Interviewer: The target is a Clostridium type II toxin-antitoxin system PemK/MazF family toxin: MNGTERGMTIKPQQKEVWVAKFPFEENNSQYKIRPVIILGTTLTDDEVEVLDIEEELEEKYLSTKITTHECRQNDKFDTIIVKWREANLNRESIARVSKTIVLERSQLLRKIGDADESDFFNILERYIEYLEEFN

The starting nanobody, numbered sequentially along its chain, is: DVQLQASGGGSVQAGGSLRLSCVASQNNVEIFAMGWYRQVPGSQRERVALIGLRRPEYAGSVEGRFTISRDNAKNSIYLQMNNLKPEDSAVYYCRALAYPSYWGQGTQVTVSS

Predicted complex (target, then binder):
């Protein structure tokens, strides 16, 4: 397709890199536009009670912040994205796994690329370690 | 939500084998990995085996004796436990690593000497 895909039919998928409205940690009414990687979809209980055939409007997306800042000395979950160019990122980047949050579809503005499978699994492995430490 | 049903526990003599099963309910939540954890009274749960990464991971105390496997068509994981020892006695829980993560109810394994 030559780029005439309808935006409302595009569903974010695991491993995809998207530009997103990412809220500030201290003030969730403010946000910054930045890339994220989609770890997976999730739903809340109040979004699923009707029927399973129509409500993509209620899908939410577990998303990891991508940044060009250097790995933090005290954040062992920062994960280098080795094949950043193949993912259509502009420069060497890290996934900040400790800043993994649930975003709504409306906060995911456009897809920019797909993470290389090796990078994605490195990020996912770090996220599982994060869950085991803090869950 | 994900509901996990674990089964296959029981009593066995040392040196014996058991196979645990865990079935996840049909769900609309992405499960990144699944695993088995065990707990003896008075202790925290410890990870035994994890699958869903590039290769399965095992606690050192069970490596070579236990094997985790996954059947995506049945939305299930299994733990084959061979050469069981009395120290393997515990309640075994399956876990789905998702957001949030989910635990099964547990199944008792008792290994007598």
């Amino acid at each position: 397709m030559n780029g005439t895909e309808r935006g409302m039919t595009i569903k974010p998928q695991q491993k995809e890199v998207w530009v997103a409205k990412f809220p500030f940690e201290e003030n969730n009414s403010q946000y910054k536009i930045r890339p994220v990687i989609i770890l997976g979809t999730t739903l809340t209980d109040d979004e699923v009670e009707v029927l399973d055939i129509e409500e993509e409007l209620e899908e939410k997306y577990l998303s990891t912040k991508i940044t060009t800042h250097e790995c933090r000395q005290n954040d062992k979950f920062d994960t280098i994205i080795v094949k950043w160019r193949e993912a259509n990122l502009n420069r060497e980047s890290i996934a900040r796994v400790s800043k993994t949050i649930v975003l709504e579809r409306s906060q995911l503005l456009r897809k920019i690329g797909d993470a290389d499978e090796s990078d994605f699994f490195n990020i996912l492995e770090r996220y599982i370690e994060y869950l085991e430490e803090f869950n | 939500d994900v509901q996990l049903q674990a089964s296959g526990g029981g009593s066995v003599q040392a040196g014996g084998s058991l196979r645990l099963s865990c079935v996840a309910s049909q769900n609309n939540v992405e499960i990144f990995a699944m695993g088995w954890y065990r707990q003896v009274p008075g202790s925290q749960r410890e990870r035994v085996a994890l699958i869903g990464l590039r290769r399965p991971e095992y606690a050192g105390s069970v490596e070579g004796r236990f094997t985790i496997s996954r059947d995506n068509a049945k939305n299930s994981i299994y733990l084959q436990m061979n050469n069981l020892k009395p120290e393997d006695s515990a309640v075994y829980y399956c876990r789905a690593l998702a957001y949030p993560s989910y635990w099964g109810q547990g199944t008792q394994v008792t290994v007598s000497s």

Designer: All structures and outcomes here are computed predictions, untested by experiment.

Interviewer: Is the nanobody mutation R54Y predicted to favour binding?

Designer: No, it is predicted to be unfavourable. R54 in CDR2 lies against target F121. Tyrosine could in principle pack there too, but the mutant has no reliable pose, so the cause is unclear.

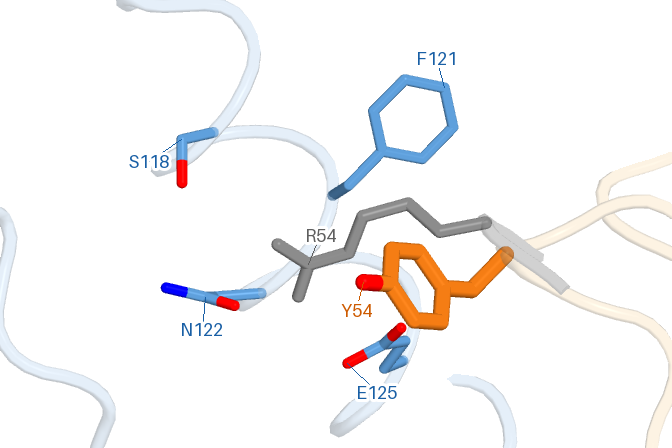
R54Y is overlaid on the earlier pose, with the old side chain gray, the new one orange, and target S118, F121, N122 and E125 blue. Only one of the repeated predictions is pictured each time, with dashes for its possible hydrogen bonds; a bond that most other predictions lack is treated as absent in the text.

Interviewer: Is N28M+R95D+L97M+A98L expected to hurt binding?

Designer: Yes, predicted binding suffers badly. N28 in CDR1 touches target L43. In CDR3, L97 rests on target I128 and L131, while R95 and A98 graze that helix. No convincing complex emerges. D95 might repel target E132, but no single mutation can be blamed.

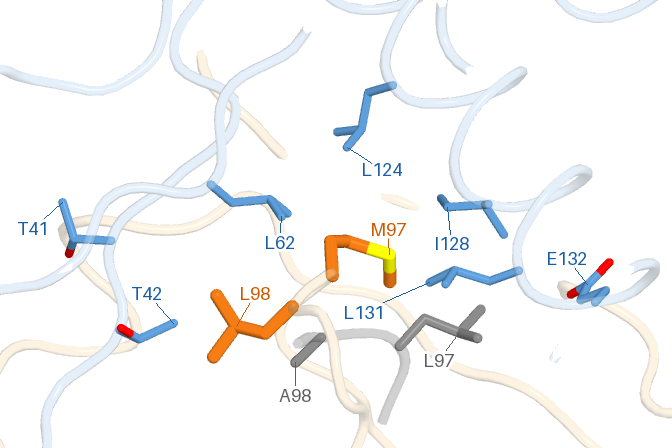
L97M+A98L is shown with target residues including I128, L131 and E132.

Interviewer: Would E30I+A33G+R54D+L97I be predicted to bind more weakly or strongly than the current lead?

Designer: More weakly, by prediction. In the lead, binder E30 meets target T41, R54 meets target F121, and L97 and, marginally, A33 meet target I128. The mutant's placement is uncertain, and the four effects cannot be separated.

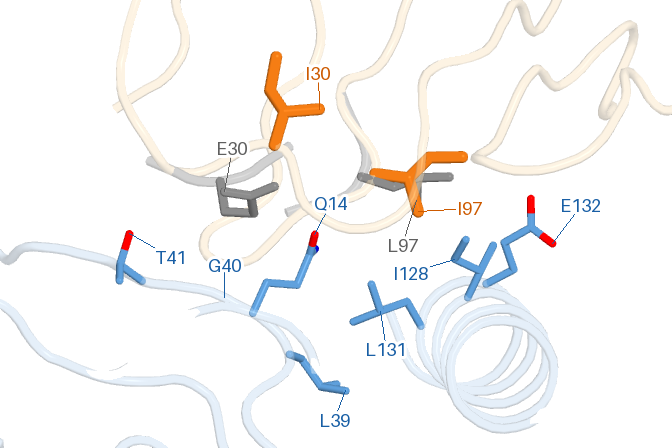
E30I+L97I is overlaid on the earlier pose near target T41, I128 and L131.

Interviewer: How does N28D+E30T+R54D+A98G compare in predicted affinity?

Designer: It is predicted to fall far short. The original residues touch target L43, T41, F121 and, faintly, L131, respectively. Extra negative charge may suit this acidic target poorly, though without a dependable pose that is conjecture.

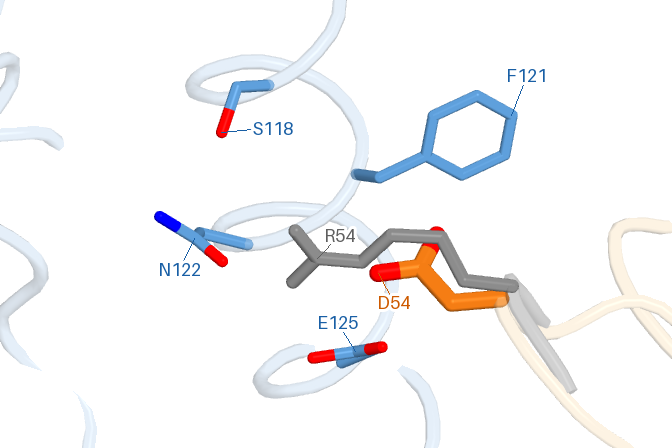
R54D is overlaid on the earlier pose beside target S118, F121, N122 and E125.

Interviewer: Does Y99F make the modelled binder stickier?

Designer: No, it is predicted to be about equally sticky, so the starting design remains the current lead. Either ring at this CDR3 position lies against target L62 and V102, suggesting the hydroxyl is dispensable. Binder L53 gains contact with target F121, and R54 a hydrogen bond to target S118, without evident benefit.

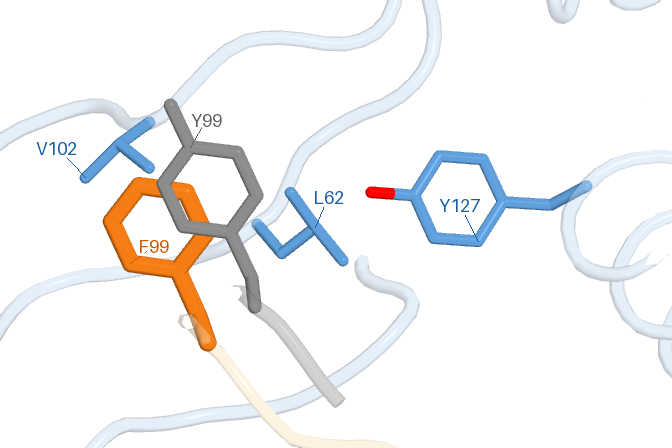
Y99F is shown with target L62, V102 and Y127.

Interviewer: Is V29I+F32Y+L53F+L97S a favourable change in the predictions?

Designer: No, it is predicted to be very unfavourable. Binder V29 only brushes target T42, but F32 sits among target L39, L62, L124 and Y127, and binder L53 and L97 both touch target I128. The mutant has no trustworthy pose. Hydroxyls at binder positions 32 and 97 may suit these greasy surfaces poorly.

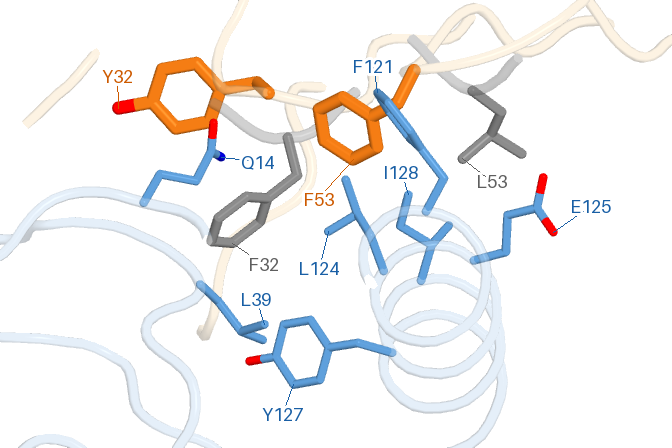
F32Y+L53F is overlaid on the earlier pose near target L39, L124, Y127 and I128.

Interviewer: Should I expect G52Y to hurt binding?

Designer: Yes, predicted binding suffers. G52 in CDR2 just reaches target F121. A large, rigid ring may not fit there, although the mutant cannot be placed reliably.

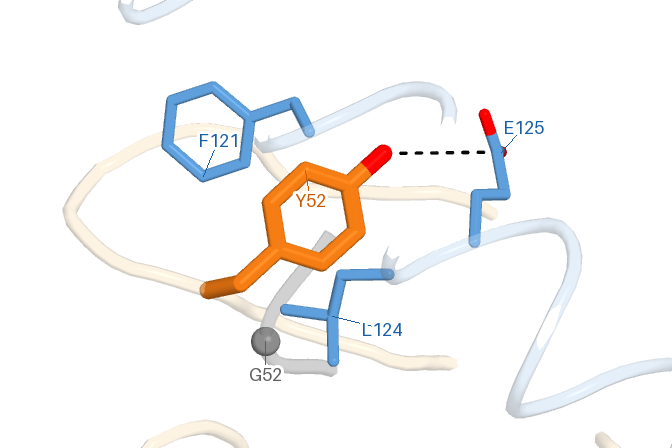
G52Y is shown with target F121, L124 and E125.

Interviewer: Would F32L give weaker or stronger computed binding?

Designer: Stronger, by prediction, and it becomes the current lead. In CDR1, leucine keeps phenylalanine's contacts with target L124 and Y127 but loses target L39 and L62 as the nanobody shifts. Fewer contacts hardly explain a gain; perhaps a smaller hydrophobic side chain lets the binder seat better.

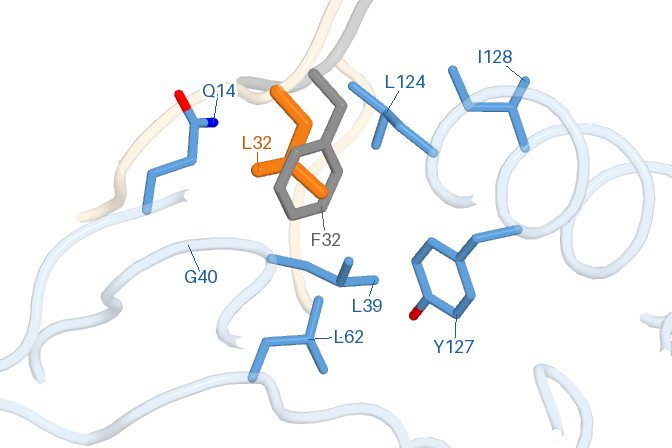
F32L is shown with target residues including L39, L62, L124 and Y127.

Interviewer: How does R54K compare with the current lead in expected affinity?

Designer: It is expected to fall short. Binder R54 now rests on target F121 and hydrogen-bonds to target N122 and the S118 backbone. In a shifted pose, lysine instead touches target K15 and forms salt bridges with target E16 and D114. Charge alone apparently cannot replace arginine's flat, hydrogen-bonding tip.

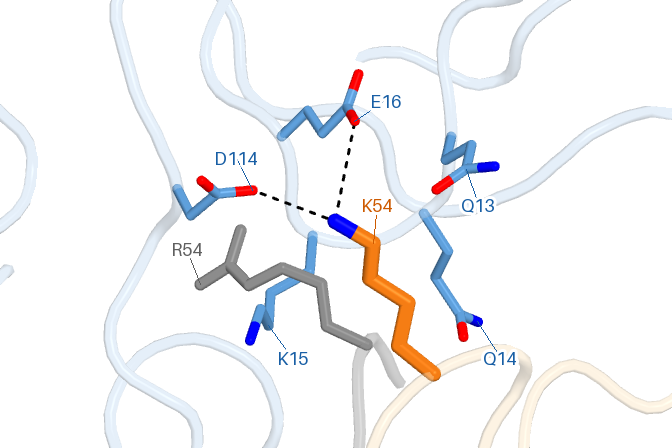
R54K is shown near target K15, E16 and D114, with the old binder overlaid on the new pose.

Interviewer: Is V29T+L32N+P56T+L97F predicted to be stickier?

Designer: No, it is predicted to be far less sticky, with no credible pose. In the lead, V29 skims target T41 and T42, P56 makes no lasting contact, L32 meets target L124 and Y127, and L97 meets target I128. A polar residue at binder position 32 is one possible cause.

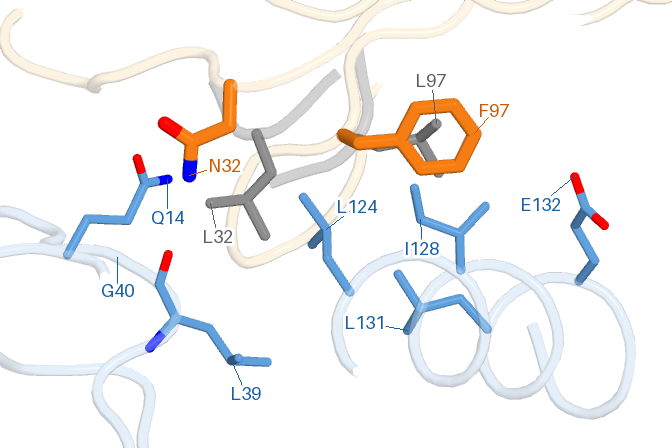
L32N+L97F is overlaid on the earlier pose near target L39, L124, I128 and L131.

Interviewer: Is L97F alone favourable for modelled binding?

Designer: Yes, it is predicted to be highly favourable, and it joins F32L in the current lead. Leucine touches target I128, whereas phenylalanine spans I128 and L131, probably covering that hydrophobic helix face better. The pose adjusts, bringing binder L32 onto target L39 and binder Y99 onto target T42. The previous mutant's loss therefore seems to involve its other mutations.

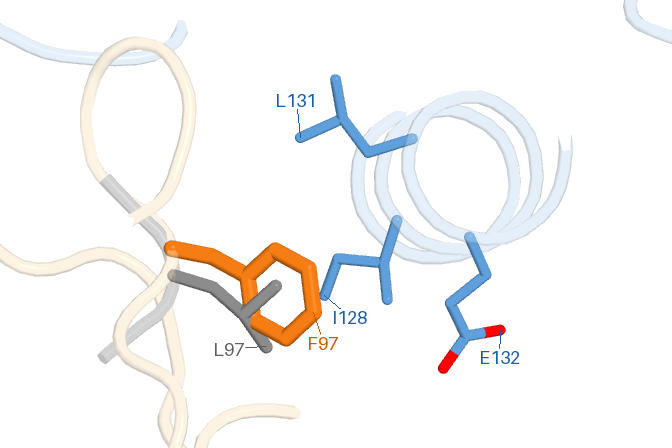
L97F is shown with target I128, L131 and E132.

Interviewer: Does N28I+V29T+L32N+P100G hurt predicted binding?

Designer: Yes, computed binding suffers. Binder positions 28 and 29 lose touch with target L43, and E30 loses its hydrogen bonds to target T41. N32 still meets target L124 but trades packing against target L39 for a hydrogen bond to its backbone. Binder position 100 grazes target Y127 and L131 either way. A loosened CDR1 is a plausible explanation.

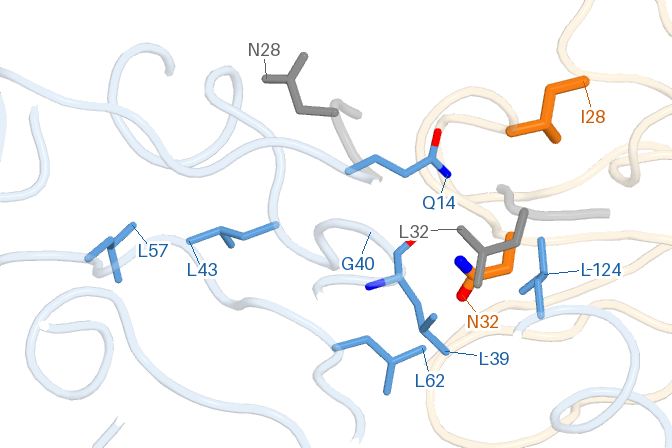
N28I+L32N is shown with target residues including L39, L43 and L124.

Interviewer: Would A33Y be expected to bind more weakly or strongly?

Designer: Far more weakly, the prediction says. A33 in CDR1 lightly touches target I128. There may be no room for tyrosine, but no reliable pose confirms that.

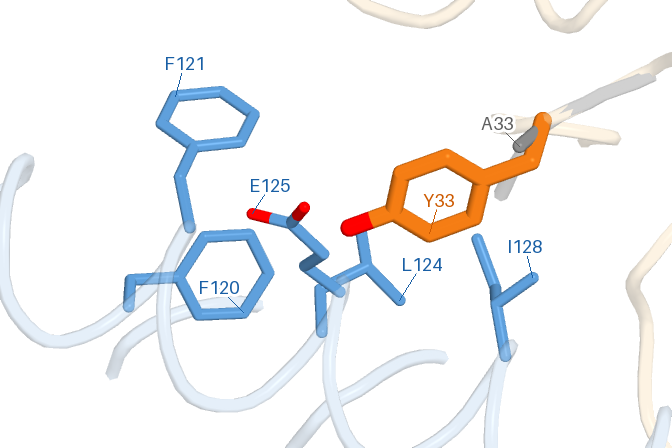
A33Y is overlaid on the earlier pose near target F121, L124 and I128.

Interviewer: How does E30D compare in computed affinity?

Designer: It is predicted to match the current lead closely, and E30 stays. Both residues hydrogen-bond to the backbone of target T41, partly through their own backbone. The shorter aspartate gives up target Q14 but adds a hydrogen bond to T41, apparently an even trade.

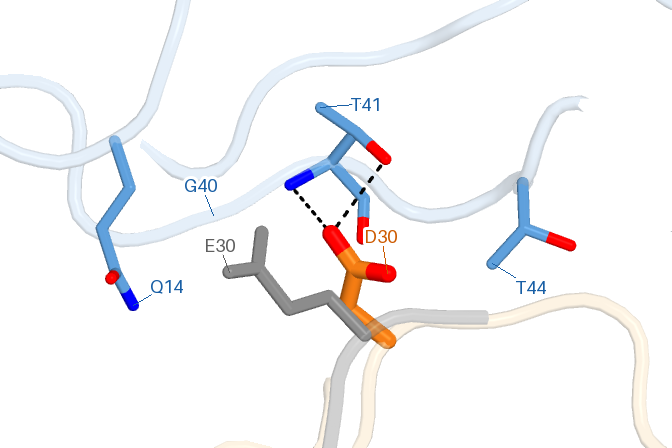
E30D is shown with target Q14, G40, T41 and T44.

Interviewer: Does N28K+G52I+Y99F+P100G make the modelled binder stickier?

Designer: Yes, it is predicted to be stickier, and all four mutations are kept. Where binder N28 simply touches target L43, K28 makes a backbone-to-backbone hydrogen bond with it, forms a salt bridge with target E55 and lies against target L57. Where G52 only brushes target F121, I52 covers target F121, L124, E125 and I128.

Binder F99 keeps target L62 and V102, exchanges target T42 for G40, T41, K60 and Y61, and hydrogen-bonds through its backbone to target Y127. Binder G100 stays peripheral. Elsewhere, binder A33, R55 and R95 gain packing, while L53 leaves target E125 and R54 leaves target S118 and F121. Added hydrophobic coverage and charge pairing plausibly help, but no mutation earns individual credit.

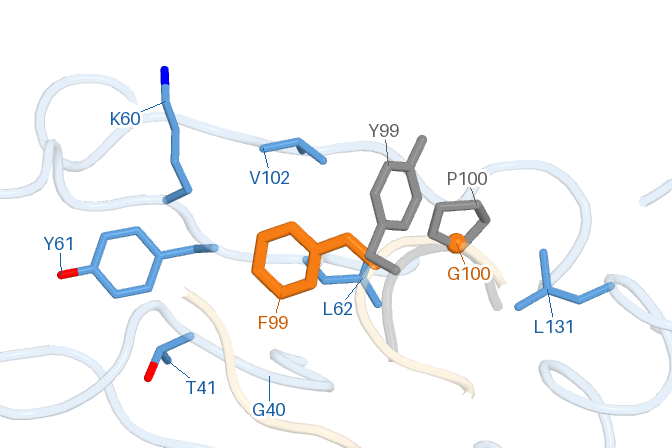
Y99F+P100G is shown with target residues including K60, Y61, L62, V102 and L131.

Interviewer: Which design is best overall?

Designer: N28K+F32L+G52I+L97F+Y99F+P100G, which has a confidently modelled interface and is predicted to bind far better than the start: DVQLQASGGGSVQAGGSLRLSCVASQNKVEILAMGWYRQVPGSQRERVALIILRRPEYAGSVEGRFTISRDNAKNSIYLQMNNLKPEDSAVYYCRAFAFGSYWGQGTQVTVSS

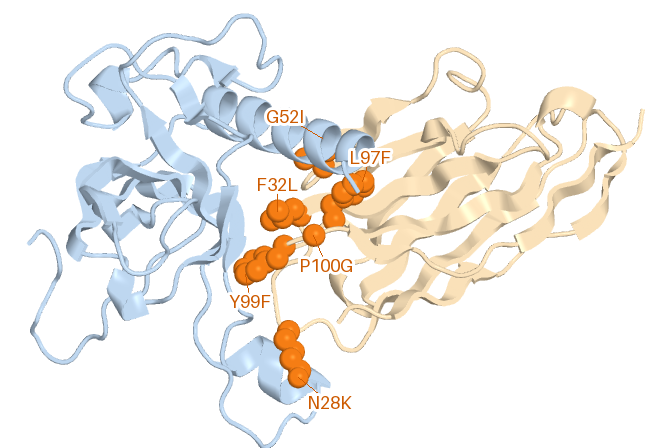
The final complex shows the target pale blue, the binder pale orange and the mutated side chains as orange spheres.

Interviewer: What does this target want from a binder?

Designer: The predictions favour well-fitted hydrophobic side chains along the target helix bearing F121, L124, I128 and L131. The clearest evidence is for leucine at binder position 32 and phenylalanine at 97. Isoleucine at 52 extends that coverage, though its support comes from a combined mutant.

Around this core, the favoured design puts an aromatic ring at binder position 99 against target L62 and V102, and an acidic residue at 30 hydrogen-bonded to target T41. Binder K28 pairs with target E55, while framework Y37 and R47 hold target E132.

The predictions argue against tyrosine at binder positions 33 and 52, and against swapping R54 for tyrosine or lysine. More tentatively, since these appear only in combinations, they disfavour polar residues at 32 or 97 and added aspartates facing this acidic target.